# A minibinder against a halobacterial output domain

The target is a halobacterial output domain-containing protein from Halobacteria, possibly just one domain of it.

Target sequence: MEPVVRVARRRIQREHVTVCDGIDYCADQVVADWTSDRVTDREAVVEPLRDCLESSGILDRLPLVLSDAVDATGHELAATPVGAPPYVVVTSRGPVLRATIDPGRLVIRFDAFEVCSGSEFDSRFGSETGYRRLENGLCLSVSLK

Starting binder: MSERERERVARKLEEAIDEARRLYAEGSGASLFELRIMTMYLRGLRERAKDPRTRNVDALLRKARKAVRSFRRRARRQ

Computed backbone of the complex, before any changes:
């Protein structure tokens, strides 16, 4: 594992656990409105997730998490990040933070949902792409590309 | 899963919310934002515990206890 990746991941795990728990909460709220354990409409995940992250104040906090994680690595951001693309993107798997730093592009994923095929779940979905809640809650991953 | 067990876990989750507030008031290491998110998270677990569709309410209580332990460490850091 790249040292930059290890440092950023540890910083988030140690200093931003509450933000992680908040994202986990928002994902649970999204699922609470579902009539089954999965949906096929991407916006049935993204729109309510973004709404919860906004209303809770977490979306506004995520640029600070990104800045803090980058600072911990000893690298610098070219600009102050904001709670919007390209720095913060709310995806169907969860929010994603991105930073360009000297060694490459740092990507931090807060995965709360997974993509699935119909054959894995329920024949009613056929071959359509679906989305379901991760069984073990939130999965934090960090990569350098 | 019995209704009585769901009520017991829900009460324990309410106690966890009260504990988080007490830890915030007694310490100086946690911010108001962190308290707000913590209480929001715990209330969410409580609502899931009360939902008859929830299959494993004890897992929710374990999550809450882990979160409160982590919050305690942060609240006392300074």
């Amino acid at each position: 594992m790249e040292p930059v990746v290890r440092v950023a991941r540890r910083r988030i795990q140690r200093e931003h656990v509450t933000v992680c728990d908040g994202i986990d909460y928002c994902a649970d709220q999204v699922v609470a409105d579902w009539t089954s354990d999965r949906v096929t409409d991407r916006e049935a995940v993204v729109e309510p997730l973004r709404d919860c992250l906004e209303s809770s104040g977490i979306l506004d906090r995520l640029p600070l998490v990104l800045s803090d994680a980058v600072d911990a690595t000893g690298h610098e951001l070219a600009a102050t990040p904001v709670g919007a693309p390209p720095y913060v993107v709310v995806t169907s798997r969860g929010p994603v933070l991105r930073a360009t730093i000297d060694p490459g592009r740092l990507v931090i994923r807060f995965d709360a949902f997974e993509v699935c095929s119909g054959s894995e779940f329920d024949s009613r979905f056929g071959s359509e792409t679906g989305y379901r809640r991760l069984e073990n809650g939130l999965c934090l991953s960090v990569s350098l590309k | 899963m019995s209704e009585r067990e769901r009520e017991r876990v829900a009460r324990k989750l309410e106690e966890a919310i009260d504990e988080a507030r007490r830890l915030y008031a007694e310490g100086s290491g946690a911010s108001l934002f962190e308290l707000r998110i913590m209480t929001m998270y715990l209330r969410g677990l409580r609502e899931r515990a009360k939902d008859p569709r929830t299959r494993n309410v004890d897992a929710l209580l374990r999550k809450a206890r882990k979160a409160v332990r982590s919050f305690r460490r942060r609240a006392r850091r300074q």

The site centres on a helical stretch of the target carrying acidic E15, D21, D24 and D28 alongside T18 and Y25. It is bordered by S56 to R61 and by R133 to G137. The binder, 78 residues long, meets it mainly through helices 2 and 3.

Every structure and every change in binding described here is computed, not measured. Each trial mutates the incumbent, the best design so far, and is compared with it.

## Helix 2 and the charges around it

Trial 1. Is the R36->V/R77->E variant worse at binding than the starting design?

Prediction: Yes, far worse. The binder's R77, in its C-terminal tail, forms a salt bridge with target E15, whereas E77 holds no contact. Placing an acid near an acid plausibly turns attraction into repulsion. Position 36 has no steady contact before or after, though its mutation may share the blame.

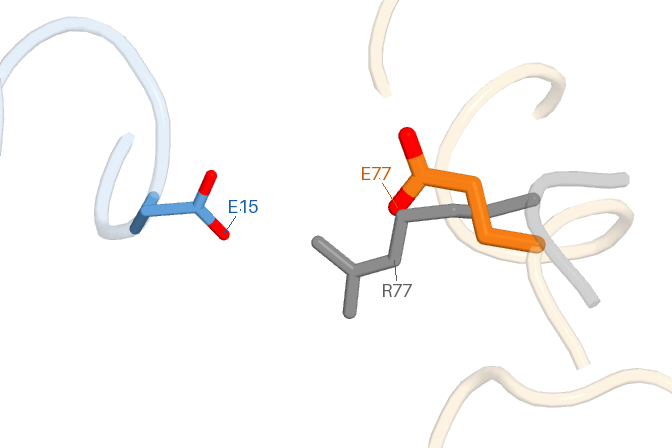
R77->E near target E15, with the old side chain gray, the new one orange and target residues blue, as in all the close-ups. Only one of the repeated predictions is pictured each time, with dashes for its possible hydrogen bonds; the text goes by what most predictions agree on, which may be fewer bonds.

Trial 2. If E34->P/A67->E were made, would you expect a stronger or weaker binder?

Prediction: Much weaker, and no reliable pose emerges. The binder's E34 had rested against target T18, and proline, lacking a backbone NH, could distort helix 2 there. On helix 3, A67 had grazed target D21, so glutamate would bring like charges together. Either could be responsible.

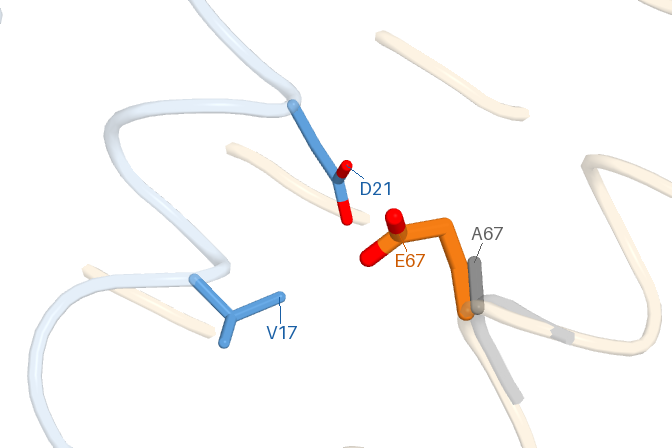
A67->E near target V17 and D21, with the variant laid onto the earlier design's pose.

Trial 3. Suppose R36->D/G44->N were present. Would the design become a poorer binder?

Prediction: Yes, a poorer one. The binder's G44 only brushes target Y25, while N44 packs against Y25 and D28 and hydrogen bonds to D28 and Q29. Binder M40 loses target S56, and D36, like R36, makes no steady contact. The contacts leave the decline largely unexplained, although extra negative charge may be unwelcome at so acidic a site.

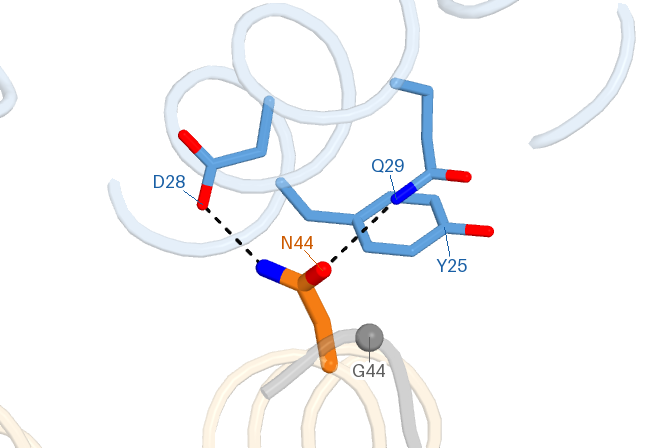
G44->N beside target Y25, D28 and Q29.

Trial 4. Is E34->D/Y41->L likely to harm binding?

Prediction: No, it is likely beneficial. The shorter D34 keeps the packing on target T18 and adds a hydrogen bond to it. L41 lies against target D21, as the tyrosine did. Elsewhere, binder F33 reaches target T18, binder I37 reaches D21, and binder K63 forms a salt bridge with D28, though binder R48 packs less there.

Smaller side chains may let helix 2 settle more closely, but their shares cannot be separated. Both mutations pass into the new incumbent.

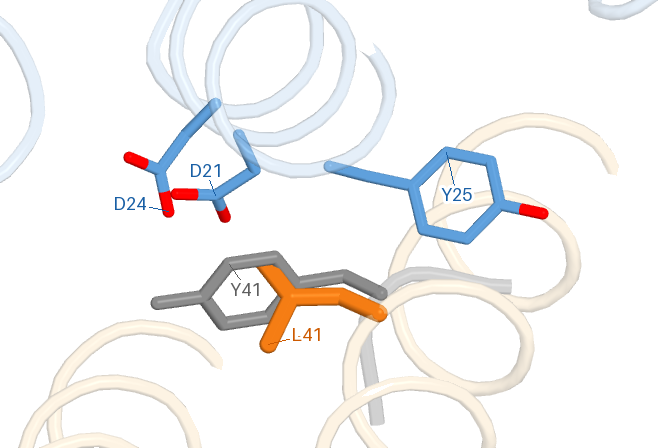
Y41->L among target D21, D24 and Y25.

## Helix 3 and the acidic patch

Trial 5. How would you rate F33->K/K63->R as a modification to binding?

Prediction: Neutral, most likely. The binder's F33 packs against target T18, G57, I58 and R61, whereas K33 gives that up and puts a positive charge near R61. On helix 3, R63 keeps the lysine's salt bridges to target D24 and D28 and adds packing on N136 and G137. A loss and a gain may be cancelling. Neither mutation is kept.

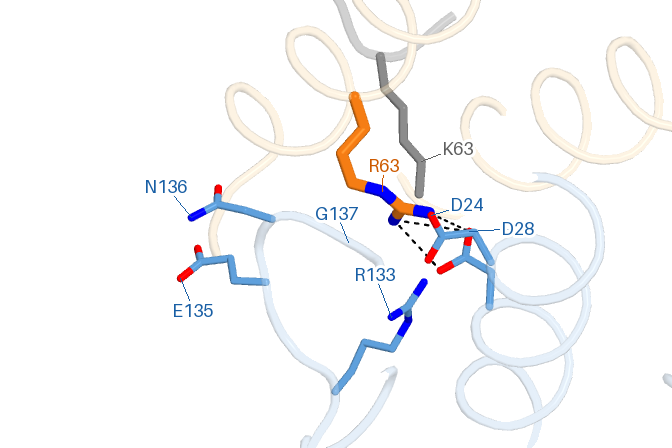
K63->R with target D24, D28, R133 and the E135 to G137 loop.

Trial 6. In the computational model, does K63->R/S70->G tighten or loosen the complex?

Prediction: It tightens the complex. R63 again bridges to target D24 and D28 and lies against N136 and G137, despite the like charge of target R133 nearby. Its broad guanidinium group plausibly serves both acids and loop better than lysine's compact tip. Binder L41 also gains target D24 and Y25, while binder R74 loses a salt bridge to D21.

Position 70 only grazes target V17 as either residue, so the contacts point toward arginine without isolating it. This variant becomes the incumbent.

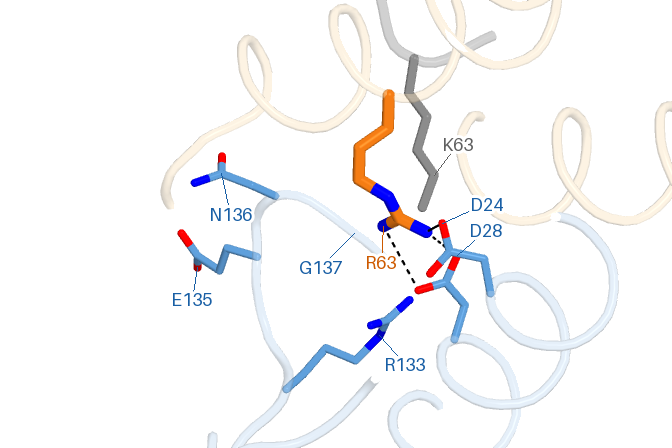
K63->R amid target D24, D28, R133, N136 and G137.

Trial 7. Does the S28->G/R63->F variant bind worse than the incumbent?

Prediction: Yes, far worse, and it cannot be placed on the target with confidence. Phenylalanine has no charge with which to replace R63's salt bridges to target D24 and D28, which may be the problem. The binder's S28 had no steady target contact, but glycine could make its loop more flexible.

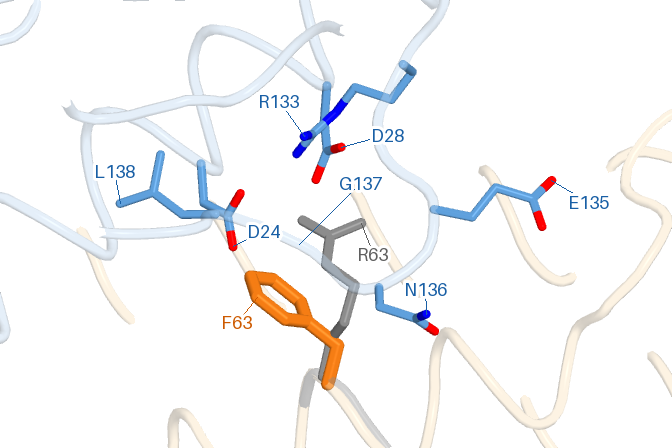
R63->F near target D24, D28, N136 and G137, with the variant laid onto the earlier design's pose.

Trial 8. With I37->E/N56->M, would you call the result a stronger or weaker binder?

Prediction: Much weaker, with no dependable pose. The binder's I37 sits against target T18, D21 and I58. Glutamate there would trade nonpolar packing for a partly buried charge beside D21, a likely penalty. The binder's N56, in a loop, had only skimmed target E135, making it the less obvious suspect.

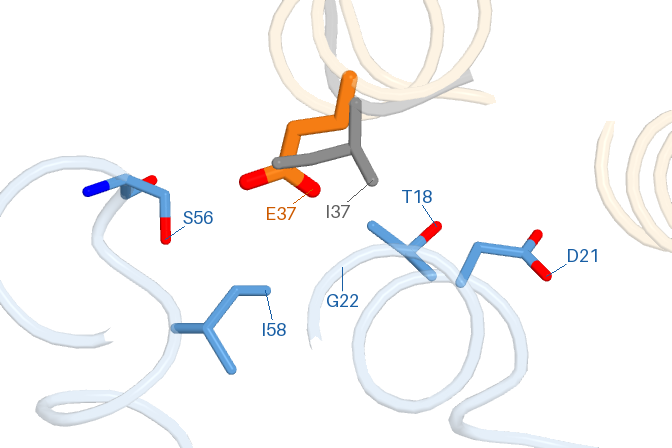
I37->E near target T18, D21 and I58, with the variant laid onto the earlier design's pose.

Trial 9. Suppose the binder carried R62->L/R63->K. Would it bind more poorly?

Prediction: Yes, much more poorly. K63 still bridges to target D24 and D28 but no longer packs on N136 and G137. L62 gives up a faint contact with N136, and binder L41 loses target D24. This fits a role for arginine against the target's loop, though the charge removed at position 62 could also matter.

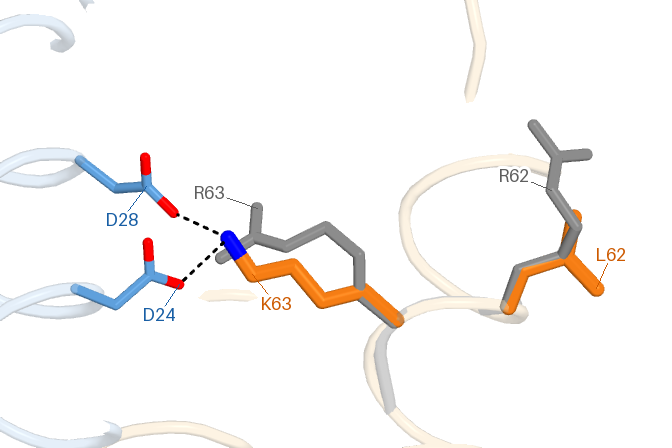
R62->L/R63->K near target D24 and D28, with the old binder laid onto the new pose.

## The packed face and its borders

Trial 10. Is F33->E/M40->V likely to be harmful to binding?

Prediction: Yes, likely harmful. Where the binder's F33 packed firmly, E33 makes only glancing contact with target T18, S56 and R61. V40 still rests on target Y25. Binder I37 loses target I58, just as it did alongside K33, suggesting that the ring helps hold this nonpolar cluster together. A cost from valine cannot be excluded.

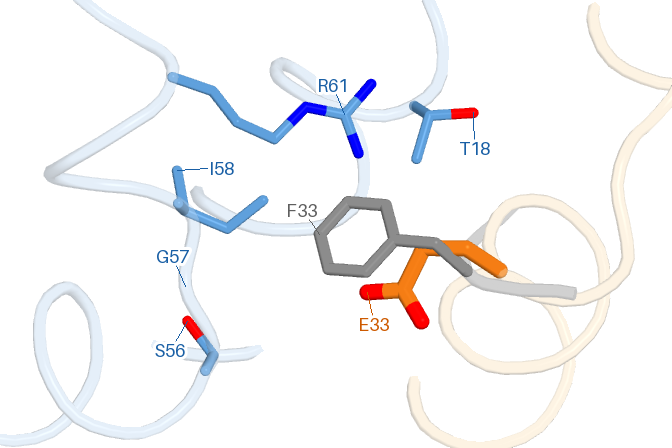
F33->E near target T18, S56, G57, I58 and R61.

Trial 11. How does G44->F/R63->I rate as a change to binding?

Prediction: Neutral, most likely, but the binder adopts a different pose. Where G44 had just grazed target Q29, F44 packs on Q29, D51, C52 and S55. I63 replaces arginine's salt bridges with packing on target Y25, D28 and Q29. New nonpolar contact may offset the lost charge pairing, so R63 is dispensable in this other arrangement. The incumbent stays.

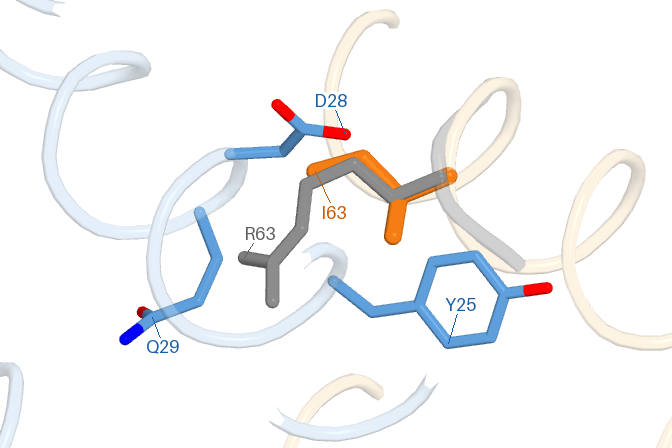
R63->I against target Y25, D28 and Q29, with the old binder laid onto the new pose.

Trial 12. Does L41->V/R77->K tighten or loosen the modelled complex?

Prediction: It loosens the complex greatly. The binder's L41 spans target D21, D24 and Y25, but the shorter valine reaches only D21. K77 keeps its charge yet loses arginine's salt bridge to target E15 and hydrogen bond to the R14 backbone. The pose shifts, and binder F33 slides from target T18 and G57 toward V19. Lost reach at either position may contribute.

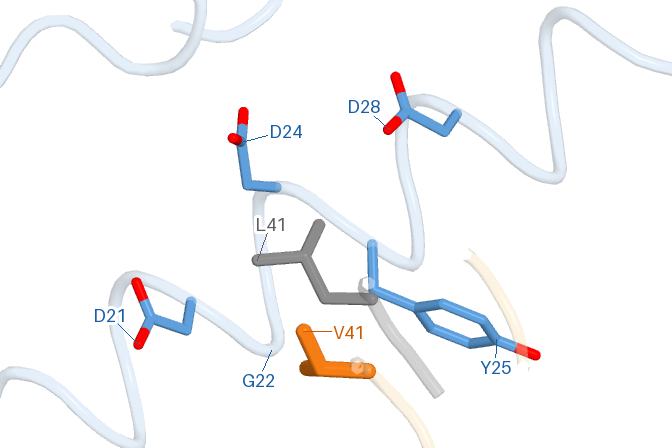
L41->V beside target D21, D24 and Y25.

Trial 13. Is the M1->P/R63->Q variant worse at binding than the incumbent?

Prediction: Yes, far worse. Glutamine can hydrogen bond but has no charge, and Q63 keeps none of arginine's contacts. The pose moves, separating binder D34 from target T18 and binder I37 from D21. Position 1 has no steady target contact in either form, so the lost anchor at 63 is the likelier cause.

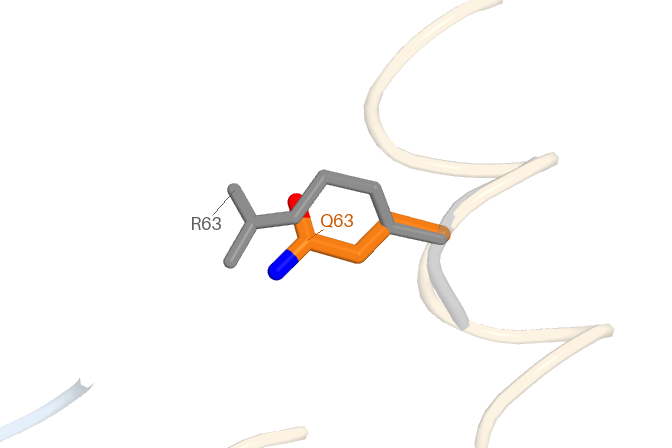
R63->Q, with the old binder laid onto the new pose and no target residue close enough to draw.

Trial 14. If R48->A/R63->D were made, would you expect stronger or weaker binding?

Prediction: Much weaker. Both binder arginines form salt bridges with target D28, and neither replacement holds any contact. Alanine removes a charge from helix 2, while aspartate probably repels the acids that R63 attracted. The pose shifts, and binder I37 and L41 lose target D21 and D24, respectively.

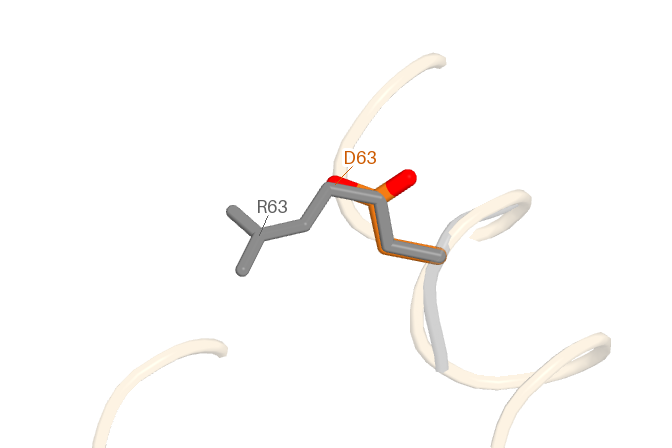
R63->D, with the old binder laid onto the new pose and no target residue near enough to show.

## The ends of the interface

Trial 15. Suppose R74->K/R77->M were present. Would this design become a poorer binder?

Prediction: No, about as good as before. Both salt bridges to target E15 disappear, as does the hydrogen bond to the R14 backbone. Binder K74 only brushes target V17 and T18, and M77 brushes R14 and E15. These peripheral bridges may add little, which suggests that the earlier losses involving position 77 owe more to charge reversal or the accompanying mutations. The incumbent is retained.

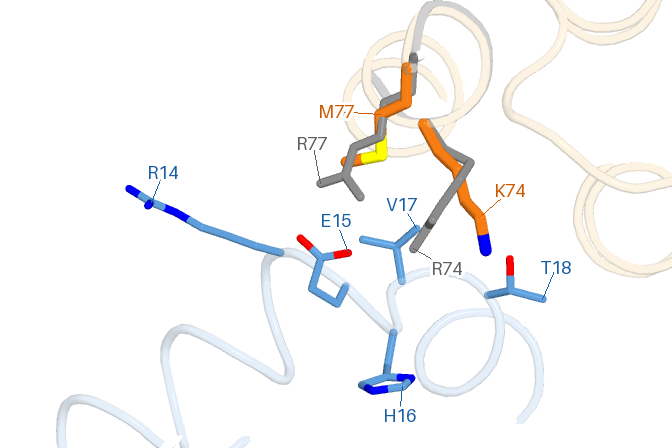
R74->K/R77->M along target R14 to T18.

Trial 16. Is R48->S/A67->H likely to harm binding?

Prediction: Yes, likely very harmful. Binder S48 loses arginine's packing and salt bridge with target D28. H67 packs on target D21, which alanine only grazed, but binder F33 loses target G57 and binder D34 no longer packs on T18. The missing charge, crowding by histidine, or both could explain this.

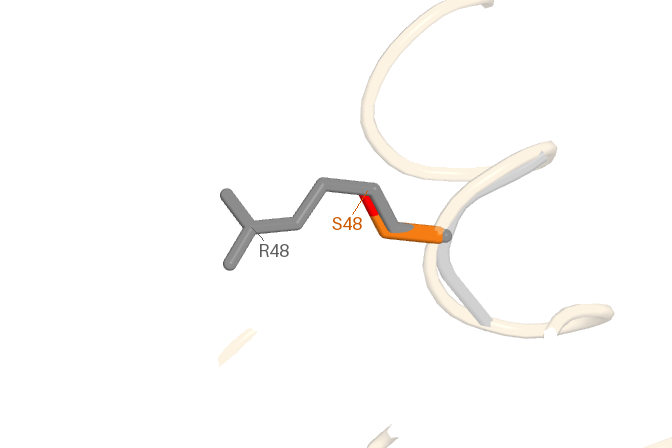
R48->S, with the old binder laid onto the new pose and no target residue within drawing range.

## The interface as a whole

The best design comes from trial 6 and carries E34->D/Y41->L/K63->R/S70->G. It is predicted to bind far better than the start, with a confidently modelled interface.

Final binder: MSERERERVARKLEEAIDEARRLYAEGSGASLFDLRIMTMLLRGLRERAKDPRTRNVDALLRRARKAVRGFRRRARRQ

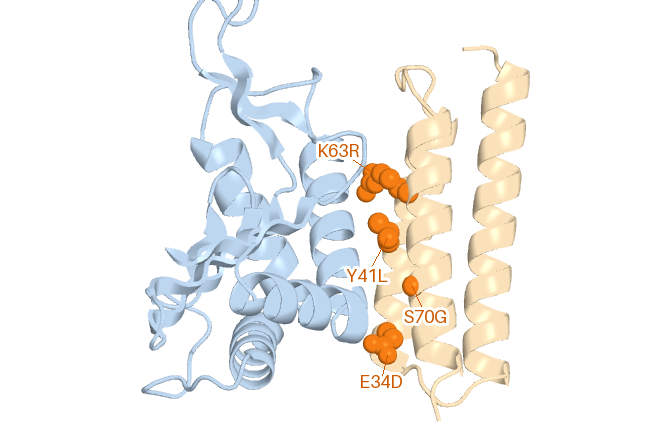
The whole final complex, with the target pale blue, the binder pale orange and side chains that differ from the start as orange spheres.

The predictions favor a nonpolar face on the binder's helix 2: an aromatic ring at 33 and isoleucine at 37 against target T18 and I58, methionine at 40 on Y25, and leucine at 41 spanning D21, D24 and Y25. Beside them, a short aspartate at 34 hydrogen bonds to T18.

In this pose they also favor long, positive side chains at the acidic patch, with binder R48 meeting target D28, and binder R63 joining D24 and D28 to the N136 and G137 loop. The binder's arginines at 74 and 77 appear more replaceable.

Since every mutation was tested in a pair, the cautions are inferences. The predictions argue against charge at binder positions 33 and 37, proline within helix 2, shortening 41 or 48, and acids at 63, 67 or 77 facing the target's own. Dropping R63 is tolerated only when new packing accompanies a different pose.